The target is a putative restriction endonuclease from Actinomycetes, possibly just one domain of it.

Target sequence: MSAGPVAPAWMHEHVTAEQYDSWSEEQCAGIEIVDGMVVVSPSASKRRNRLARILANALDSAAGREWNADTDFDVRLQDVPLSNRRPDVVVHRADAIDVTPTRPEHVLLVVEAAAPFPVEVDLGAV

Starting binder, a 78-residue minibinder: GSDEEDYRISVELFRPARERRREEELGEEDREELRRFFEAFLRFIETGDERDLEEALRIARDFEYFRRRVAFFVALRA

Nothing here is measured in a lab: every structure and every outcome is a computed prediction.

## Mutant 1

Arg20Lys + Arg61Lys + Leu76Phe alters the binder's first helix, third helix and last strand. The starting design, the first incumbent, has no reliable placement on the target, so the old residues have no known partners. The mutant is predicted to engage the target about as tightly as the incumbent does. Keeping the charges and enlarging a hydrophobic side chain leaves the placement unresolved, and the incumbent stays.

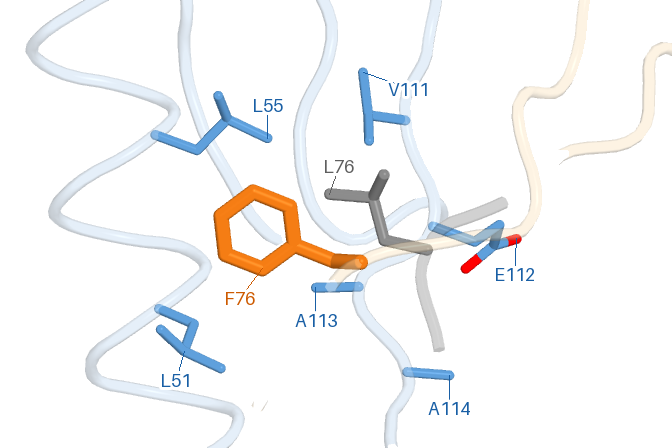
Leu76Phe near target Leu51, Leu55 and Val111 to Ala114, with the old side chain gray, the new one orange and target residues blue. Only one of the repeated predictions is pictured each time, with dashes for its possible hydrogen bonds; the description keeps to bonds found in a majority of the models.

## Mutant 2

Arg15His + Arg20Gln + Leu53Phe replaces two binder arginines and puts an aromatic ring on the third helix, all at positions without established contacts. The variant is predicted to be affinity-lowering and is dropped. It has no dependable pose either, so contacts cannot explain the decline.

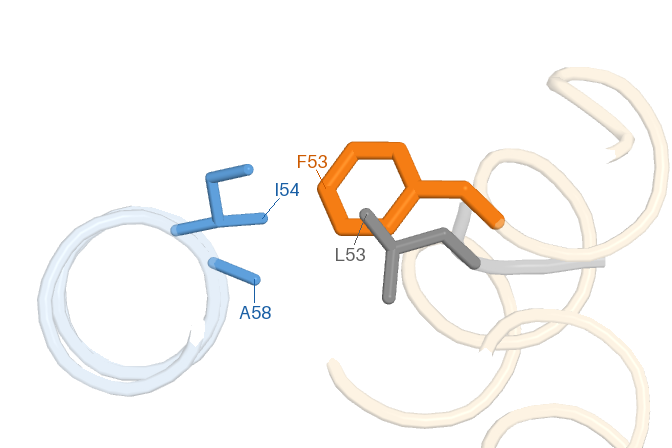
Leu53Phe near target Ile54 and Ala58, with the old binder laid onto the new pose.

## Mutant 3

Leu13His + Phe72Leu + Arg77Lys changes the binder's second and last strands, whose partners are unknown. Compared with the incumbent, it is predicted to reduce affinity. Docking remains uncertain, no single mutation can be blamed, and none is kept.

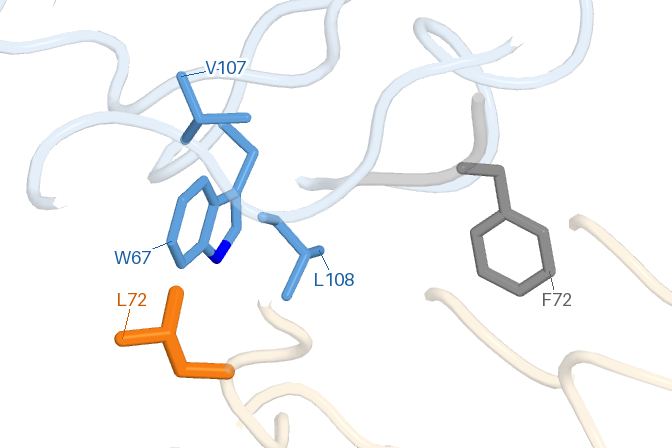
Phe72Leu near target Trp67, Val107 and Leu108, with the old binder laid onto the new pose.

## Mutant 4

Glu12Val + Leu53Trp + Ala60Val removes a charge from the binder's second strand and enlarges two third-helix residues, none with assignable contacts. Predicted binding is lower. The added hydrophobic bulk yields no clear interface, and the mutant is set aside.

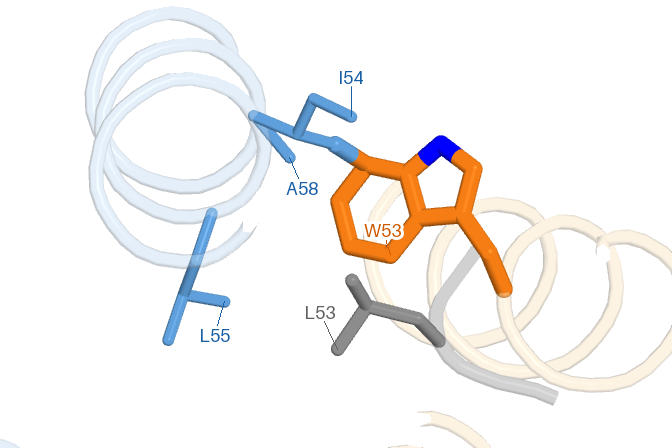
Leu53Trp near target Ile54, Leu55 and Ala58, with the old binder laid onto the new pose.

## Mutant 5

The next change is Arg22Asn + Ala60Leu + Leu76His, in the binder's first helix, third helix and last strand, again without known contacts. The computed outcome for binding is a decline. No trustworthy pose emerges to show why, and the incumbent stands.

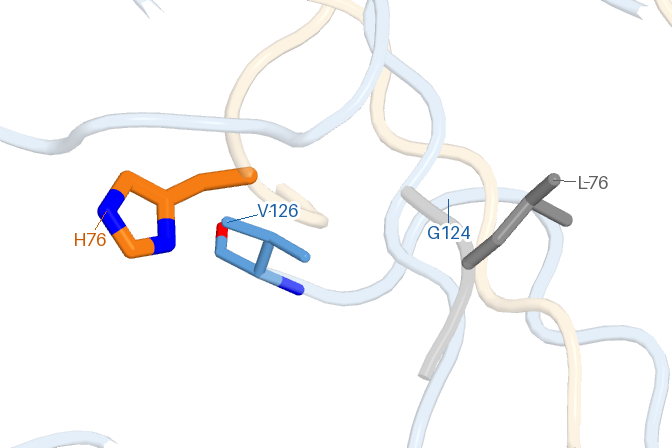
Leu76His near target Gly124 and Val126, with the old binder laid onto the new pose.

## Mutant 6

Arg15Glu + Glu54Met + Arg69Leu reverses one loop charge on the binder and makes a helix residue and another loop residue hydrophobic. None has a defined partner beforehand. This mutant is expected to bind more loosely and is discarded, with its position on the target still in doubt.

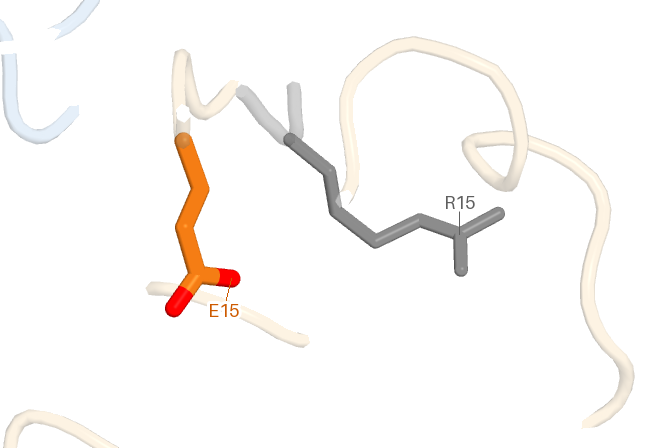
Arg15Glu, with the old binder laid onto the new pose and no target residue close enough to draw.

## Mutant 7

Val70Ser + Phe72Tyr + Val74Arg adds polar groups in and just before the binder's last strand, where contacts are undetermined. The mutant is predicted to engage the target less tightly than the incumbent does. Without a credible complex the cause stays open, and it is not kept.

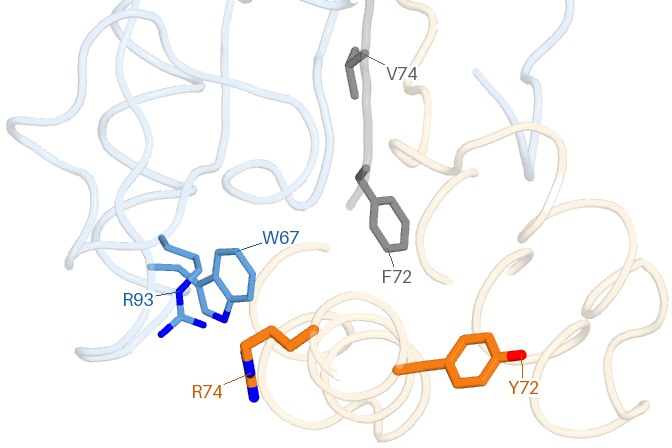
Phe72Tyr and Val74Arg near target Trp67 and Arg93, with the old binder laid onto the new pose.

## Mutant 8

Ala60Ser + Arg61Ser + Leu76Phe puts two serines in the binder's third helix and repeats a mutation from mutant 1, all at sites with no known partners. The variant is computed to be affinity-lowering and is dropped. Since Phe76 also appears in a neutral mutant, the serines are the likelier cause, though no reliable pose supports this.

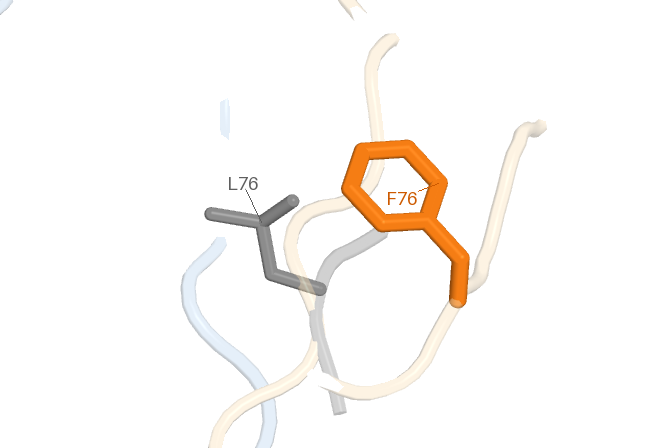
Leu76Phe, with the old binder laid onto the new pose and no target residue within drawing range.

## Mutant 9

Arg20Lys + Leu57Tyr + Arg77Lys pairs two conservative swaps with a tyrosine on the binder's third helix, none replacing a residue with defined contacts. It is predicted to reduce affinity. The placement is again too uncertain to interpret, and the starting design remains the incumbent.

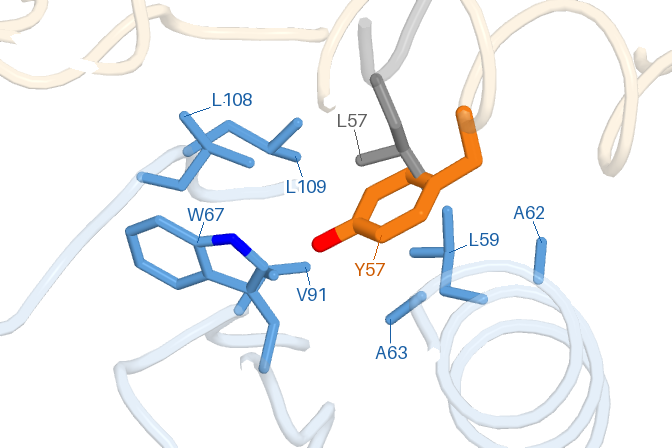
Leu57Tyr near target Leu59, Ala62, Ala63, Trp67 and Leu108.

## Mutant 10

Asp3Arg + Phe14Leu + Glu64Arg reverses two negative charges, near the binder's N-terminus and in its third helix, and shrinks a loop residue. The old side chains have no assignable contacts. Predicted binding is far higher, and this becomes the incumbent.

A well-defined pose appears. Binder Arg64 rests against target Trp67 and hydrogen-bonds to the backbone of Glu105 and Val107. Arginine can donate hydrogen bonds to backbone carbonyls, whereas glutamate cannot and might be repelled by Glu105. Binder Leu14 meets target Leu77, while Arg3 makes no lasting contact. The binder's last strand pairs with the target strand running from Leu108 to Ala114. Arg64 is a plausible driver, but it is not tested alone.

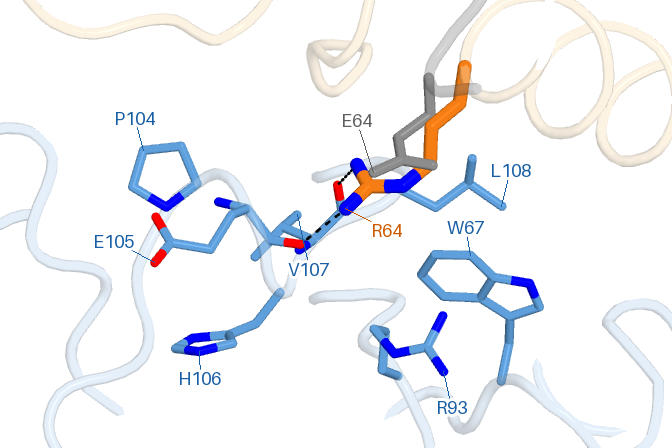
Glu64Arg near target Trp67, Arg93 and Pro104 to Leu108.

## Mutant 11

Arg64Lys + Leu76Ile + Arg77Glu alters that arginine and the end of the paired strand. Binder Arg64 contacts target Trp67, Glu105 and Val107. Binder Leu76 lies against target Val111, with backbone hydrogen bonds to Glu112 and Ala114, and binder Arg77 grazes Ala114 and Pro116. The predicted outcome for binding is a steep decline, so the incumbent stays.

The defined pose is lost. Lysine keeps the charge but lacks arginine's flat, multi-donor head, and Glu77 brings a negative charge toward a strand that carries target Glu112. Either could contribute.

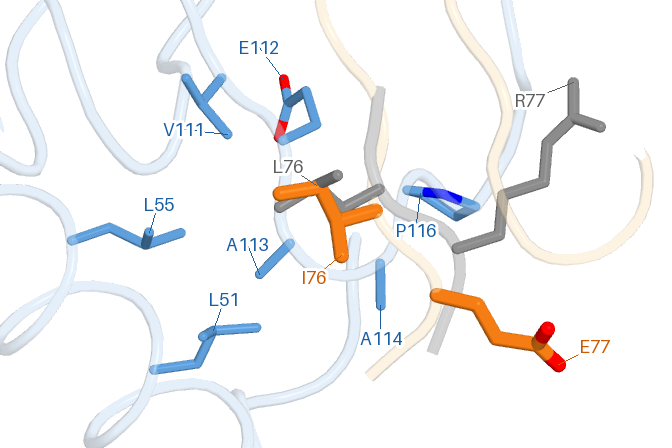
Leu76Ile and Arg77Glu near target Leu51, Leu55, Val111 to Ala114 and Pro116.

## Mutant 12

Glu12Met + Leu34His + Arg64Leu revisits binder position 64, with its contacts to target Trp67, Glu105 and Val107. Binder Glu12, in the second strand, brushes target Asp122 and Val126, and Leu34, in the second helix, brushes Val126. The mutant is expected to bind more loosely and is not kept.

The pose shifts, and Met12 and His34 make no steady contact. Leu64 sits against target Trp67 and Leu108 but cannot form arginine's hydrogen bonds, which may explain the loss. Docking evidently survives without a positive charge here, so the collapse of mutant 11 may owe something to its other mutations.

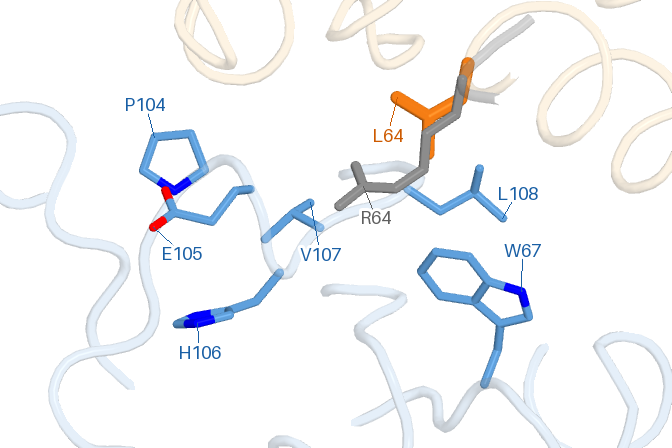
Arg64Leu near target Trp67 and Pro104 to Leu108.

## Mutant 13

Glu4Leu + Arg15Val + Leu76Ile replaces two charged binder residues that make no steady target contact, along with the strand leucine beside target Val111. The mutant is predicted to engage the target more tightly than the incumbent does, and it takes over.

Leu4 and Val15 make no lasting contact either. Ile76 retains the packing on Val111 and the backbone bonds to Glu112 and Ala114, while the pose shifts and binder Val74 loses touch with Val111. Isoleucine's branched side chain favors strands, which may help, but the contacts do not explain the gain. Ile76 now looks an unlikely sole cause of the loss in mutant 11.

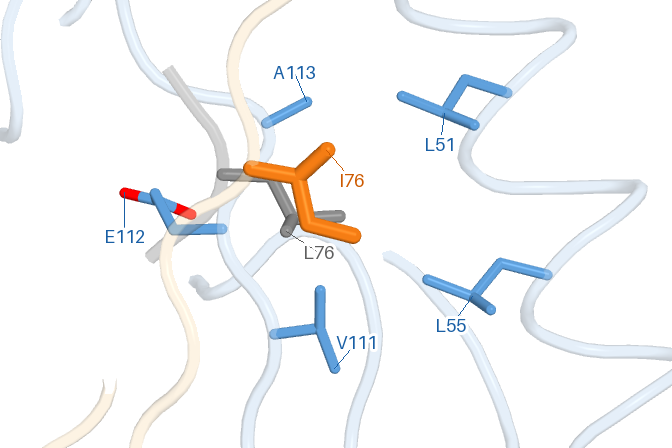
Leu76Ile near target Leu51, Leu55 and Val111 to Ala113.

## Mutant 14

Phe73Leu + Ala75Arg + Ala78Leu changes the binder's paired strand and final residue. Phe73 lies against target Val110 and Glu112, Ala75 just reaches Glu112, and Ala78 has no stable partner. The variant is predicted to be affinity-enhancing and becomes the incumbent.

Leu73 keeps the same partners. Arg75 forms a salt bridge with target Glu112, although it also comes close to the like-charged Arg85. Leu78 packs against target Arg48 and Leu51. As the pose adjusts, binder Leu14 returns to target Leu77 and binder Pro16 meets Gln78. Both the salt bridge and the extended hydrophobic contact probably help, but their shares cannot be separated.

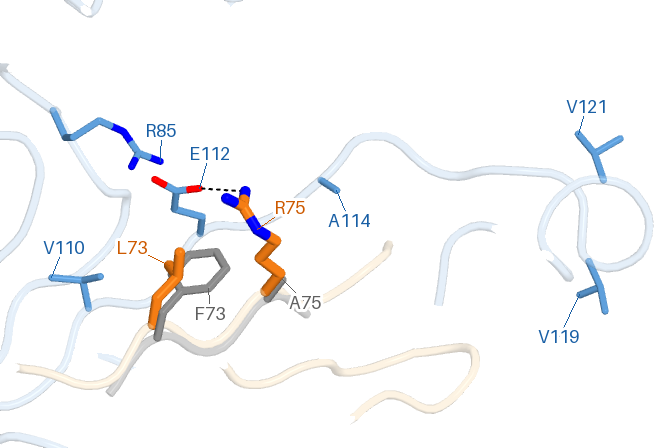
Phe73Leu and Ala75Arg near target Arg85, Val110, Glu112 and Ala114.

## Mutant 15

Phe44Tyr + Val74Ala + Arg77His involves the binder's second helix and paired strand. Phe44 skims target Leu55 and Ala58, and Arg77 skims Ala114. Val74 packs against target Leu109 and bonds through its backbone to Val110 and Glu112. Compared with the incumbent, the mutant is predicted to reduce affinity sharply, and it is discarded.

Ala74 keeps the backbone bonds but loses Leu109. Tyr44 only grazes target Ile54, and His77 rests on Ala114. In the shifted pose, binder Phe37 leaves Leu109 for Leu55 and Leu59, Phe38 reaches Leu55, and Leu14 and Pro16 lose Val110 and Gln78. The likely lesson is that strand pairing needs side-chain packing behind it, though Val74Ala is not isolated.

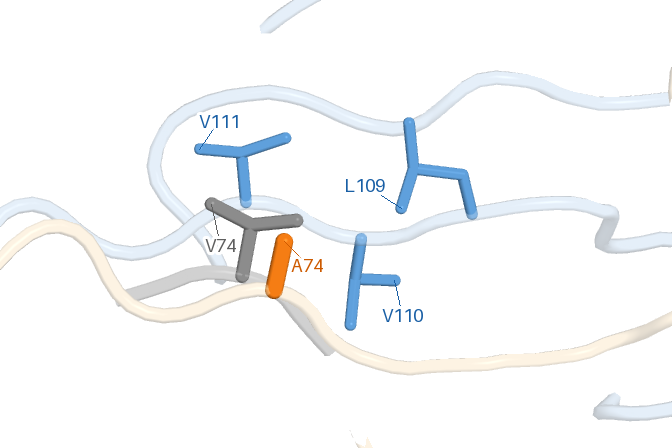
Val74Ala near target Leu109, Val110 and Val111.

## Mutant 16

Pro16Ala + Leu53Met + Ile76Glu changes three separate parts of the interface. Binder Pro16 touches target Gln78, and Leu53 fits against Ala58, Leu59 and Ala62. Ile76 packs on target Leu51 and Val111 while pairing with Glu112 and Ala114. Predicted binding is far lower, and the incumbent stands.

The mutant can no longer be placed with confidence. Glu76 is the main suspect, since a charge is costly to bury between leucine and valine, but the other two mutations may add to the damage.

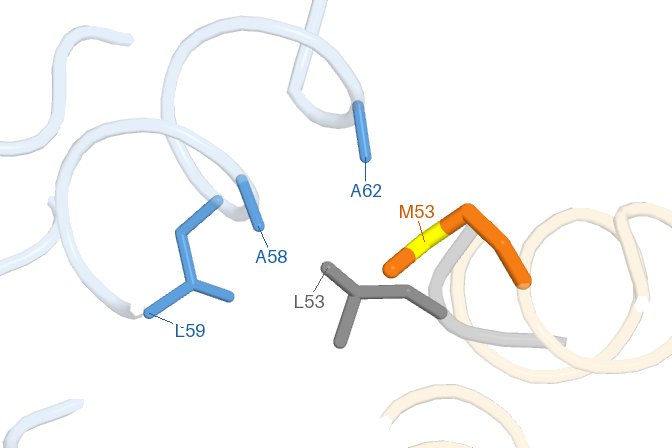
Leu53Met near target Ala58, Leu59 and Ala62, with the variant laid onto the earlier design's pose.

## Mutant 17

The binder receives Pro16Phe + Phe44Met + Leu73Ile. Its Pro16 contacts target Gln78, Phe44 lightly touches Leu55 and Ala58, and Leu73 lies on Val110 and Glu112. The computed outcome for binding is a decline, and nothing is carried forward.

Phe16 meets target Leu77 instead, Met44 grazes only Leu55, and Ile73 keeps Val110 but loses Glu112. The pose moves, parting binder Leu14 from target Val110 and binder Ala71 from Leu108. Thinner packing along the target strand may account for the result.

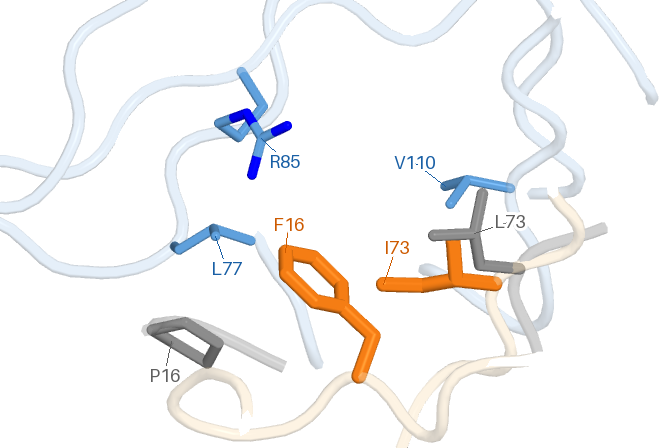
Pro16Phe and Leu73Ile near target Leu77, Arg85 and Val110, with the old binder laid onto the new pose.

## Mutant 18

Tyr7Lys + Phe72Ser + Arg77Gln replaces a binder loop residue with no steady contact and two residues of the paired strand. Phe72 bonds through its backbone to target Leu108 and Val110, and Arg77 brushes Ala114. The mutant is expected to bind more loosely and is not kept.

Ser72 preserves the backbone bonds, Gln77 rests on target Pro116, and Lys7 finds no steady partner. The binder shifts much as in mutant 15: its Phe37 trades target Leu109 for Leu55 and Leu59, while its Pro16 and Leu53 lose Gln78 and Ala58. The Phe72 ring may support the binder's own fold, although both shifted mutants also replace Arg77.

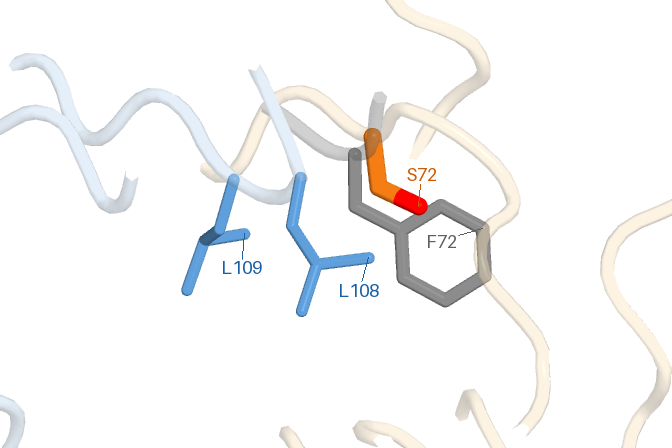
Phe72Ser near target Leu108 and Leu109.

## The overall best design

Mutant 14 is the best design, with a confidently modelled interface and far better predicted binding than the start. It carries Asp3Arg + Glu4Leu + Phe14Leu + Arg15Val + Glu64Arg + Phe73Leu + Ala75Arg + Leu76Ile + Ala78Leu.

Final sequence: GSRLEDYRISVELLVPARERRREEELGEEDREELRRFFEAFLRFIETGDERDLEEALRIARDFRYFRRRVAFLVRIRL

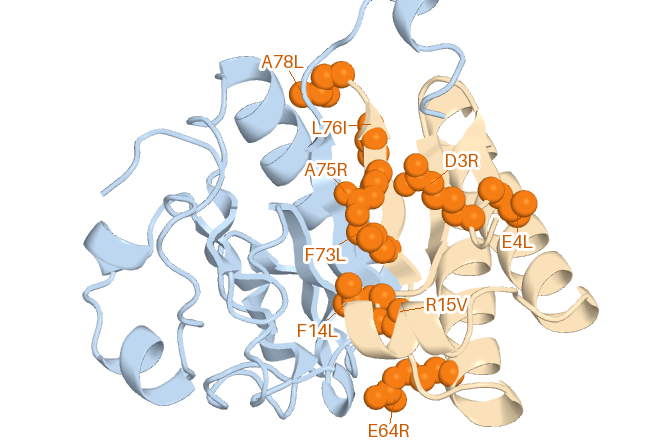
The whole final complex, with the target pale blue, the binder pale orange and side chains that differ from the start as orange spheres.

The predictions favor a binder strand that pairs, through positions 72, 74 and 76, with the backbone of target Leu108, Val110, Glu112 and Ala114. Hydrophobic side chains back this pairing: binder Leu73 on target Val110, Val74 on Leu109, Ile76 on Leu51 and Val111, and Leu78 on Arg48 and Leu51.

The binder's helices cover the adjoining, largely nonpolar surface. Its Phe37 and Phe41 meet target Leu109 and Leu55, its Leu53 and Leu57 cover the stretch from Ala58 to Ala63, and its Ala60 and Arg61 lie against Leu108, with Arg61 also on Trp67. In a binder loop, Leu14 and Pro16 reach target Leu77 and Gln78. Arginine is favored at binder position 64, for the backbone of target Glu105 and Val107, and at 75, for Glu112.

The predictions argue against a charge at binder position 76, small side chains at 72 or 74, and replacing Arg64 or Arg77, although the contacts of Arg77 do little to explain its value. Because every mutant combines several mutations, each of these preferences is an inference.